The starting design is a 65-residue minibinder that rests two helices against a VapC family toxin of a type II toxin-antitoxin system, from an Alphaproteobacteria bacterium.

Target sequence: MRLLIDSHAFLWWSEASAALGATARTAIANPTSEILVSVAGLWELTIKQSLGRLSLPDDLEVMMANQGFSVLPITFVHLRQLGTLPRRNHRDPFDRMMIAQALAEGIPIATGDPIFAAYGVQIIW

Starting binder sequence: VRGEASYEEAKREAAERIRRELTPREARVAMGAFFAELEATGLRDDERSLRRLARRIIEEMRRLR

Co-folded model of the target and the binder:
Amino acid sequence: MRLLIDSHAFLWWSEASAALGATARTAIANPTSEILVSVAGLWELTIKQSLGRLSLPDDLEVMMANQGFSVLPITFVHLRQLGTLPRRNHRDPFDRMMIAQALAEGIPIATGDPIFAAYGVQIIW
Amino acid sequence: VRGEASYEEAKREAAERIRRELTPREARVAMGAFFAELEATGLRDDERSLRRLARRIIEEMRRLR
């Protein structure tokens, strides 16, 4: 299956953290899964790193390659979907983009943030 | 209770070794096994045990090549 993972799930998988949900863990470990990391999530991680709030053992590109993860680029289809999202509570722009991408692609996301389900995204955790 | 920072660093080091020594496809399977052993034992809580677990998983993956 194709599975989008958010920036926290990416980090927690990379660190073997118990904070990663058990169902997400199983889905990511499955060799038949296509694991997608949004450019929006990578952008968020890059900002945190530049602010000194995050220390990574390698460049993000290397970490992605070493785990067999694919980058999900932002397309105009995703941007159109983003423009349709309700403005209920001016949420984090990275989350809103990943919500839009999950909806547009028709795929679930591995995230511990229940807000994704409020937009109709299927969560795996 | 053991040093939590030292244990977490050892987990991170073990995960990095798995990724470094295996192909990307092998590493995801191996990481899943690593997670499963950590969950199943719950109480394997020292740095030396973590390193031995990672080594065992890497050796097993290579044997399957």

Nothing here is measured: every structure and outcome comes from computational prediction.

On binder helix 1, K11 and R19 hydrogen-bond to the target backbone at A16 and S14, while R12 and E16 lie against target E15 and P57. On helix 2, R28 sits among target W13, Q67 and F69 and hydrogen-bonds to the surrounding backbone. Binder P24 meets target N66, and binder V29 meets target P31. Binder M31, F34 and F35 cover a patch around target W13, A16 and L20, and binder E39 forms a salt bridge with target R25. All substitutions are in the binder, each made on the best design so far, the current lead.

Trial 1. The R19N+E39D+T41G variant outperforms the starting design in predicted binding. Shortening binder residue 19 gives up the hydrogen bond to target S14 and leaves only light contact with target N66 and Q67. D39 keeps the salt bridge to target R25, and loop position 41 has no lasting contact before or after. The contacts do not explain the gain, and no single substitution can be credited. All three carry forward as the current lead.

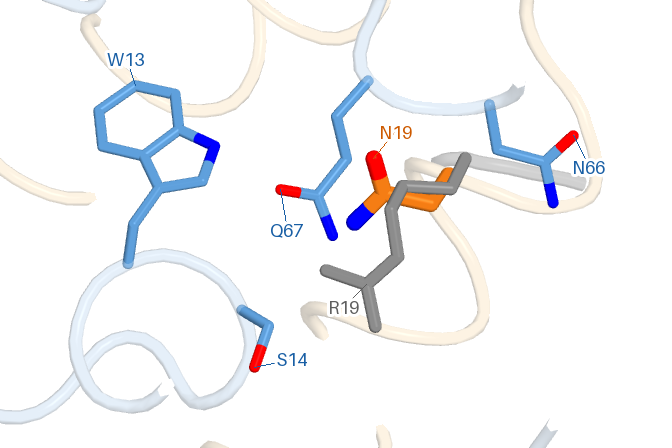
R19N near target W13, S14, N66 and Q67, with the old side chain gray, the new one orange and target residues blue. Dashes in these pictures mark polar contacts in a single prediction; the discussion ignores those that don't recur across predictions.

Trial 2. Adding A27S is expected to make binding weaker. Alanine and serine both just graze target N66, so the contacts offer no reason. Serine's lower helix propensity may be a cost in helix 2. The current lead stays.

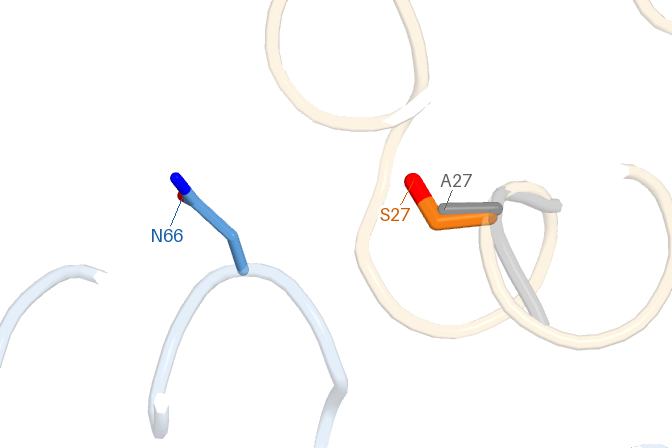
A27S beside target N66.

Trial 3. As for A15L+N19Y+R28N, the binder ends up with far worse predicted binding. It can no longer be placed reliably on the target. In the current lead, positions 15 and 19 make only glancing contact, whereas R28 lies against target W13, I35, Q67 and F69 and bonds to the target backbone at I28 and S33. Asparagine is probably too short for that role, though the three effects cannot be separated.

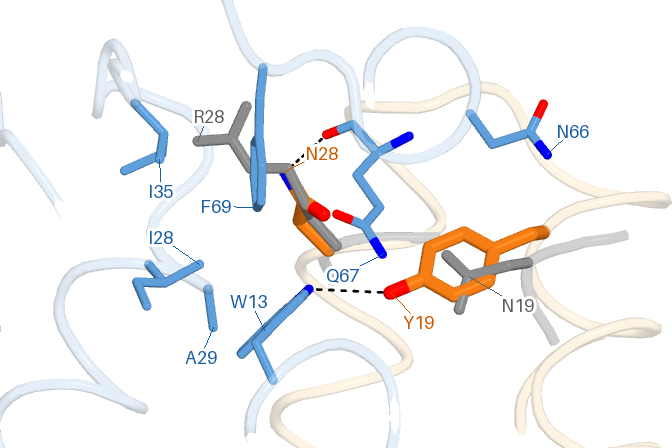
R28N and N19Y with target W13, I28, A29, I35, N66, Q67 and F69.

Trial 4. Introduced into this binder, R12Q+F35L+D39N is a large setback for modelled binding. No dependable arrangement of the complex emerges. The binder loses an arginine next to target E15, an aromatic ring against target W13, A16, L20 and R25, and the charge that pairs with target R25. Any of these losses could contribute.

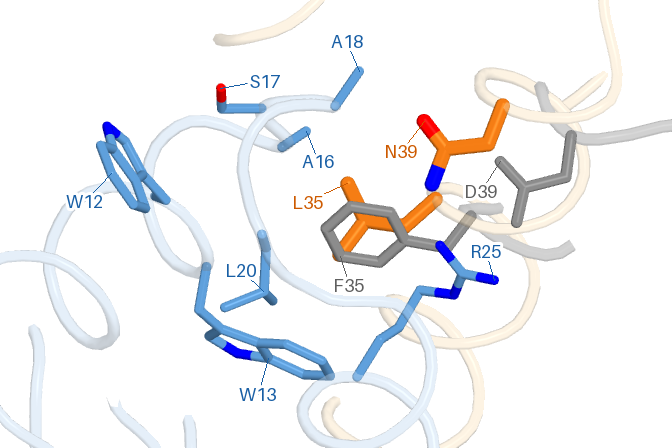
F35L and D39N with target W12, W13, A16, S17, A18, L20 and R25.

Trial 5. Model output for R28K+F35Y: severely impaired binding, with the binder's placement uncertain. Lysine keeps the charge at position 28 but lacks arginine's flat guanidinium group, which can donate hydrogen bonds in several directions. Tyrosine brings a hydroxyl to the largely nonpolar patch around target W13 and L20. Both look conservative, yet at least one seems poorly tolerated.

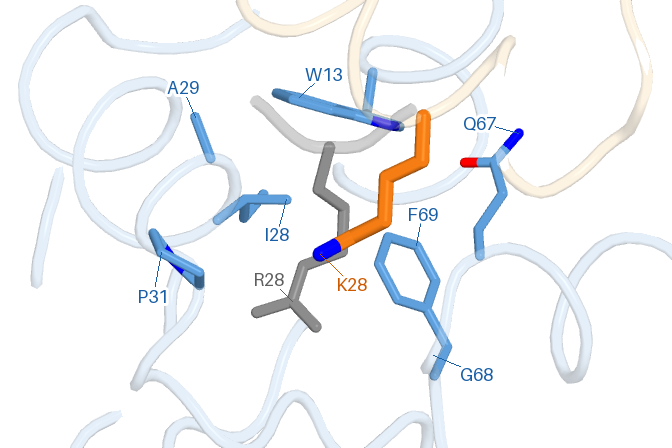
R28K with target W13, I28, A29, P31, Q67, G68 and F69.

Trial 6. The G32L variant's predicted binding falls short of the current lead's. Glycine only skims target W13 and A29, while leucine settles against target R25 and A29. Elsewhere, binder R28 loses its bond to target I28 and its contact with target Q67, and binder V29 leaves target P31. In this background, the added bulk may nudge helix 2 away from more valuable contacts.

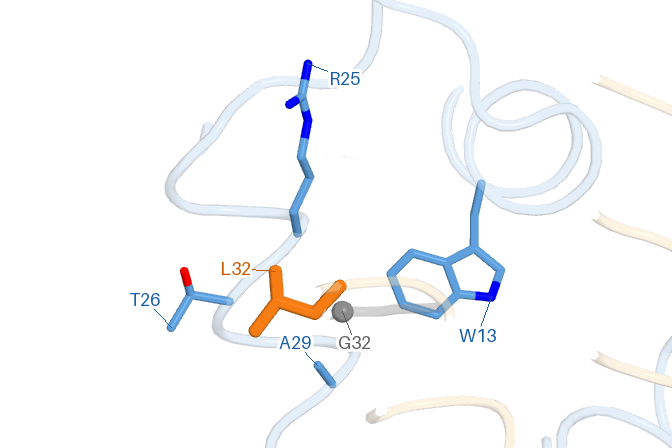
G32L with target W13, R25, T26 and A29.

Trial 7. Adding R28I should, by prediction, make binding much weaker. This substitution alone leaves the binder without a credible position on the target. Isoleucine is short and branched, and its side chain cannot hydrogen-bond, which suggests that the site beside target W13 and F69 needs arginine's reach and polar tip.

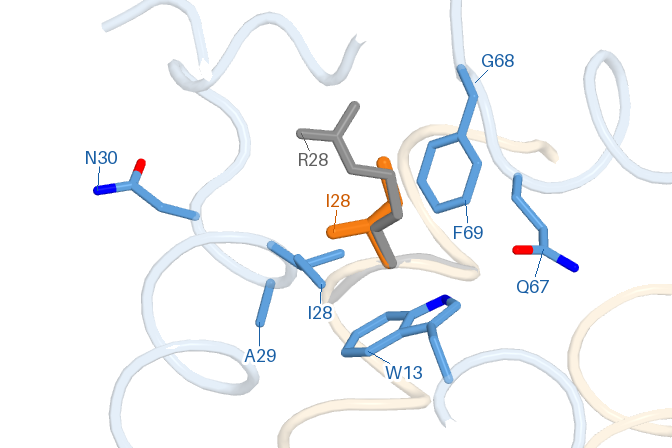
R28I, overlaid on the earlier design's pose, with target W13, I28, A29, N30, Q67, G68 and F69.

Trial 8. With P24L+R28Y+F34R, the binder ends up binding far worse in the model, and its new contacts cannot be read reliably. In the current lead, P24 rests on target N66 and G68, and F34 covers target A16. Losing R28 could be enough, given trial 7, although a charge beside the target's nonpolar A16 may also hurt.

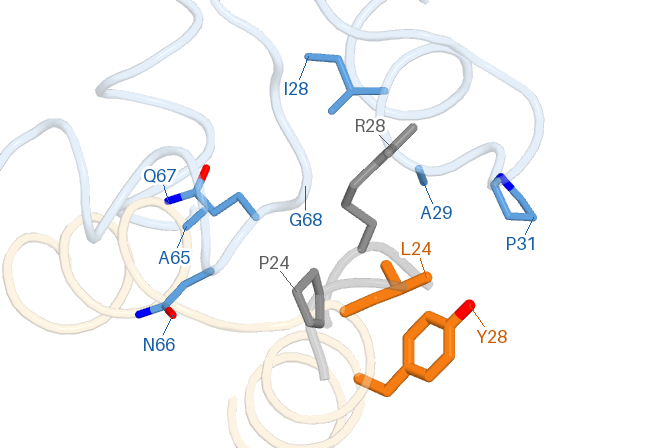
R28Y and P24L, overlaid on the earlier design's pose, with target I28, A29, P31, A65, N66, Q67 and G68.

Trial 9. Introduced into helix 1, E16R is a predicted improvement for binding. Both side chains lie against target P57, so the contacts do not account for it. One possibility is that reversing the charge suits a surface that includes the acidic target E15. R16 joins the current lead.

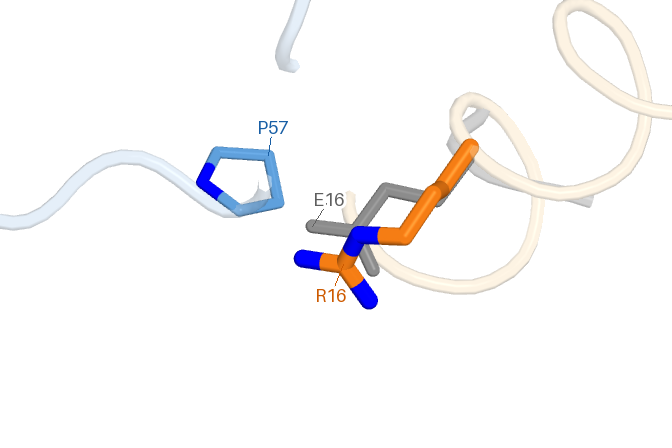
E16R beside target P57.

Trial 10. Model output for F35V: greatly impaired binding, with no trustworthy placement. Phenylalanine spans target W13, A16, L20 and R25. Valine is hydrophobic too, but presumably much too small to bridge that patch.

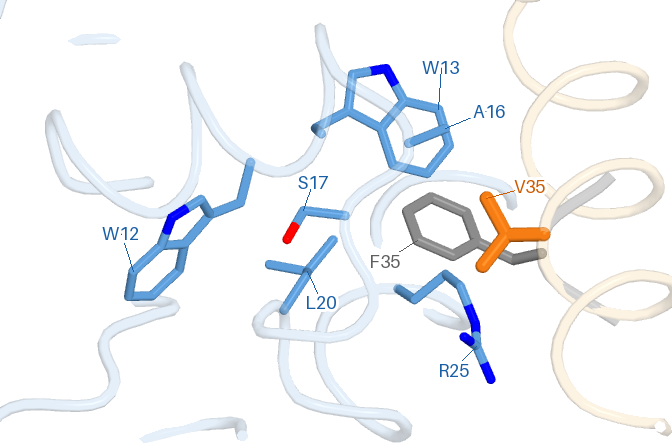
F35V with target W12, W13, A16, S17, L20 and R25.

Trial 11. The V29A variant underperforms the current lead in computed binding. Valine sits against the ring of target P31, whereas alanine loses that contact and only brushes target A29. This small nonpolar contact appears worth keeping.

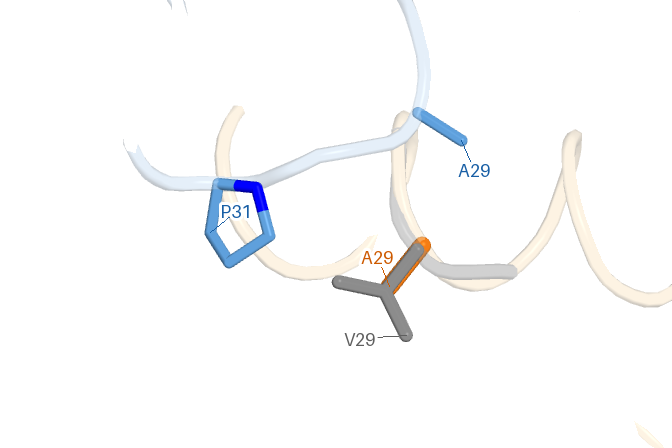
V29A with target A29 and P31.

Trial 12. Adding A27S+G32L is predicted to weaken binding. Binder L32 again reaches target R25 and A29, and position 27 stays at the fringe of target N66. Each substitution has already fared worse alone, and pairing them brings no rescue. Neither is kept from this trial.

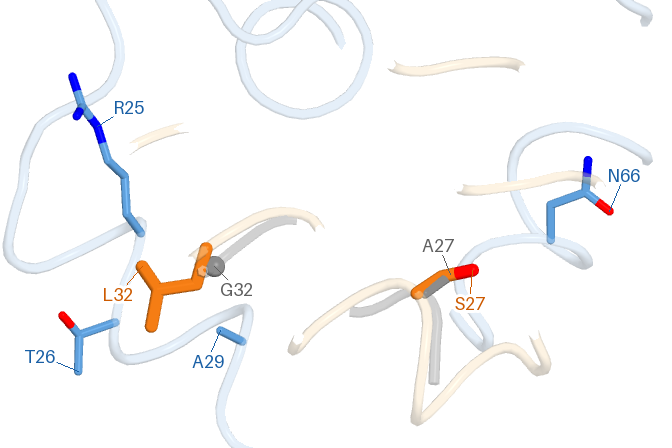
G32L and A27S with target R25, T26, A29 and N66.

Trial 13. As for P24H+F34W+L38V, predicted binding ends up far worse, and the complex has no well-defined geometry. The substitutions replace the proline against target N66, enlarge the ring over target A16 and shorten a leucine at the edge of that same alanine. Crowding or a disturbed helix 2 is plausible, but the cause is not isolated.

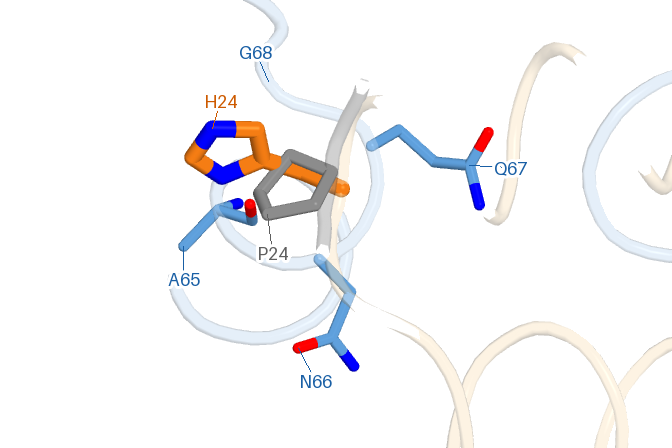
P24H with target A65, N66, Q67 and G68.

Trial 14. Introduced together, A15I+A27S are an improvement for modelled binding. Alanine 15 only skims target S14, E15 and A16, while isoleucine makes firm contact with target E15. S27 stays marginal, near target N66 and Q67. Binder K11 and R28 gain hydrogen bonds to the target backbone at E15 and N30, and N19 closes onto target N66, although R12 and R16 let go of target E15 and P57. The larger residue at 15 may reseat helix 1, but this trial tests only the pair. Both enter the current lead.

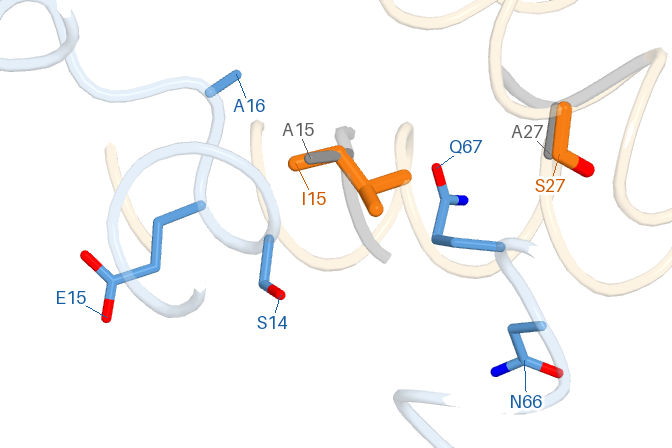
A15I and A27S with target S14, E15, A16, N66 and Q67.

Trial 15. Model output for N19Y: impaired binding. Like asparagine, tyrosine touches target N66 and hydrogen-bonds to target Q67, and it also leans on that glutamine. Binder R28 gains a backbone bond to target P31, but binder P24 loses its contact with target Q67. The ring may compete with P24 for space.

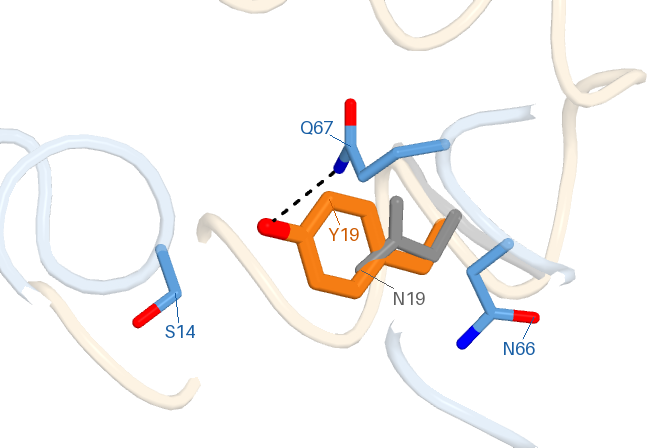
N19Y with target S14, N66 and Q67.

Trial 16. The K11P+R12V+N19H variant's predicted binding trails the current lead's. Proline forfeits K11's hydrogen bonds to the target backbone at E15 and A16 and may distort helix 1. V12 loses arginine's faint contact with target P57, while H19 keeps asparagine's contacts and lies closer against target Q67. New contacts elsewhere, including bonds from binder R16 and R44 to the target backbone at P57 and A16, apparently do not compensate.

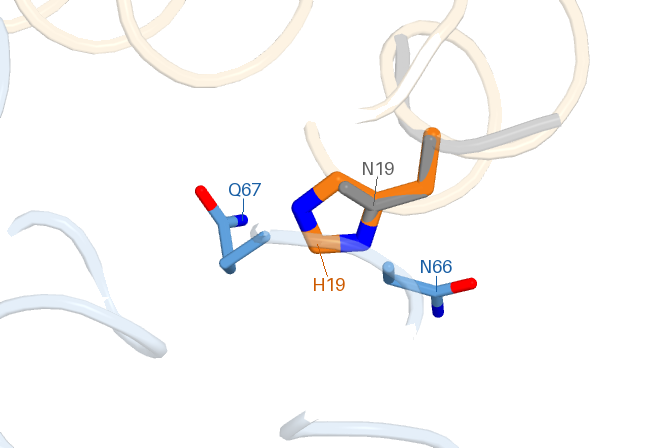
N19H with target N66 and Q67.

Trial 17. Adding N19T+R28Y+L38Y is expected to make binding far weaker. As with every replacement of R28, the binder finds no convincing seat. Tyrosine probably cannot reproduce arginine's bonds to the target backbone at I28, N30, S33 and Q67. The separate effects of T19 and Y38 remain unknown.

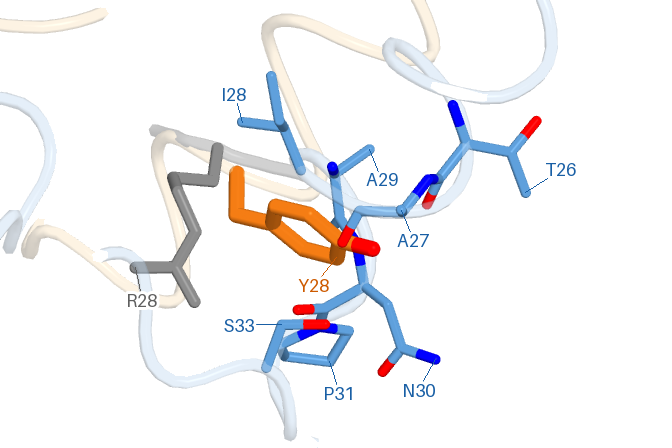
R28Y, overlaid on the earlier design's pose, with target T26, A27, I28, A29, N30, P31 and S33.

Trial 18. As for G32L on the current lead, the binder ends up binding better in the model. Where glycine hardly reaches the target, leucine now lies along target R25, T26 and A29, without the losses of trial 6. Binder R12 also gains a salt bridge with target E15, a backbone bond to target S55 and contact with target P57. This variant differs from that of trial 12 only by A15I, so I15 seems to let the binder accommodate the leucine. L32 is kept.

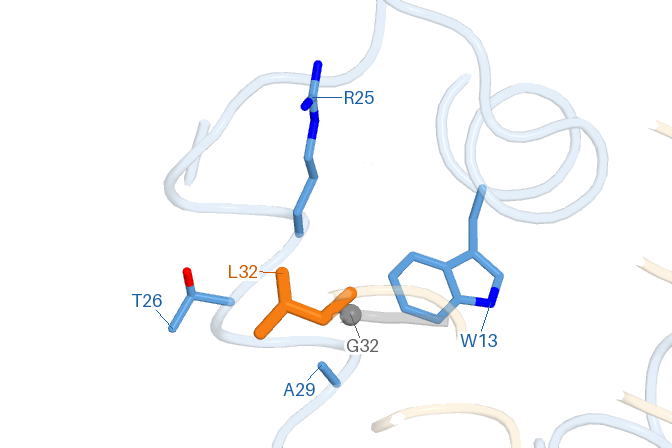
G32L with target W13, R25, T26 and A29.

Trial 19. Introduced into this binder, E9R+A30G+D46A is a major setback for predicted binding. None of these positions holds a lasting target contact before or after, yet binder R28 loses its packing against target I28 and I35, and V29 leaves target P31. The effect is presumably indirect: glycine may loosen helix 2, or the charge changes may unsettle the fold. The current lead stays.

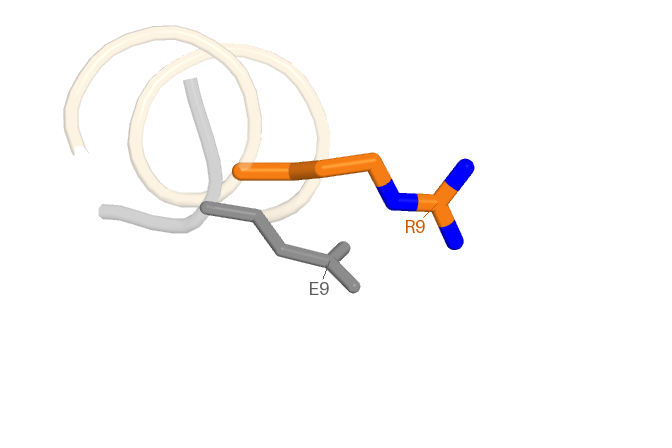
E9R, with no target residue close enough to be drawn.

The best design overall is that of trial 18. It carries A15I+E16R+R19N+A27S+G32L+E39D+T41G and is predicted to bind far better than the start, with a confidently modelled interface.

Final binder sequence: VRGEASYEEAKREAIRRINRELTPRESRVAMLAFFAELDAGGLRDDERSLRRLARRIIEEMRRLR

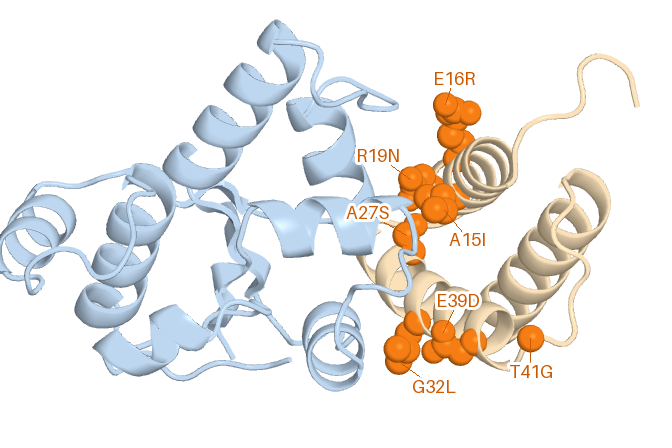
The final complex, with the target pale blue, the binder pale orange and side chains that differ from the start as orange spheres.

Against this target, the predictions favor two anchors on binder helix 2. Position 28 needs arginine, lying among target W13, I35, Q67 and F69 and hydrogen-bonding to the nearby backbone. Position 35 is best served by phenylalanine across target W13, A16, L20 and R25. Between them, valine at 29 covers target P31 better than alanine, and leucine at 32 helps only in the background containing I15. The best design also retains binder P24, M31, F34 and an acidic residue at 39 facing target R25, though none is tested alone.

On helix 1, the predictions favor isoleucine at 15 against target E15, arginine over glutamate at 16, and asparagine over tyrosine at 19, with binder K11 and R12 supplying polar contacts around target E15. They argue against replacing R28, shrinking F35 or V29, and adding bulk that displaces existing contacts. They also counsel caution with new proline or glycine inside the helices, even away from the interface, although that evidence comes only from combined substitutions.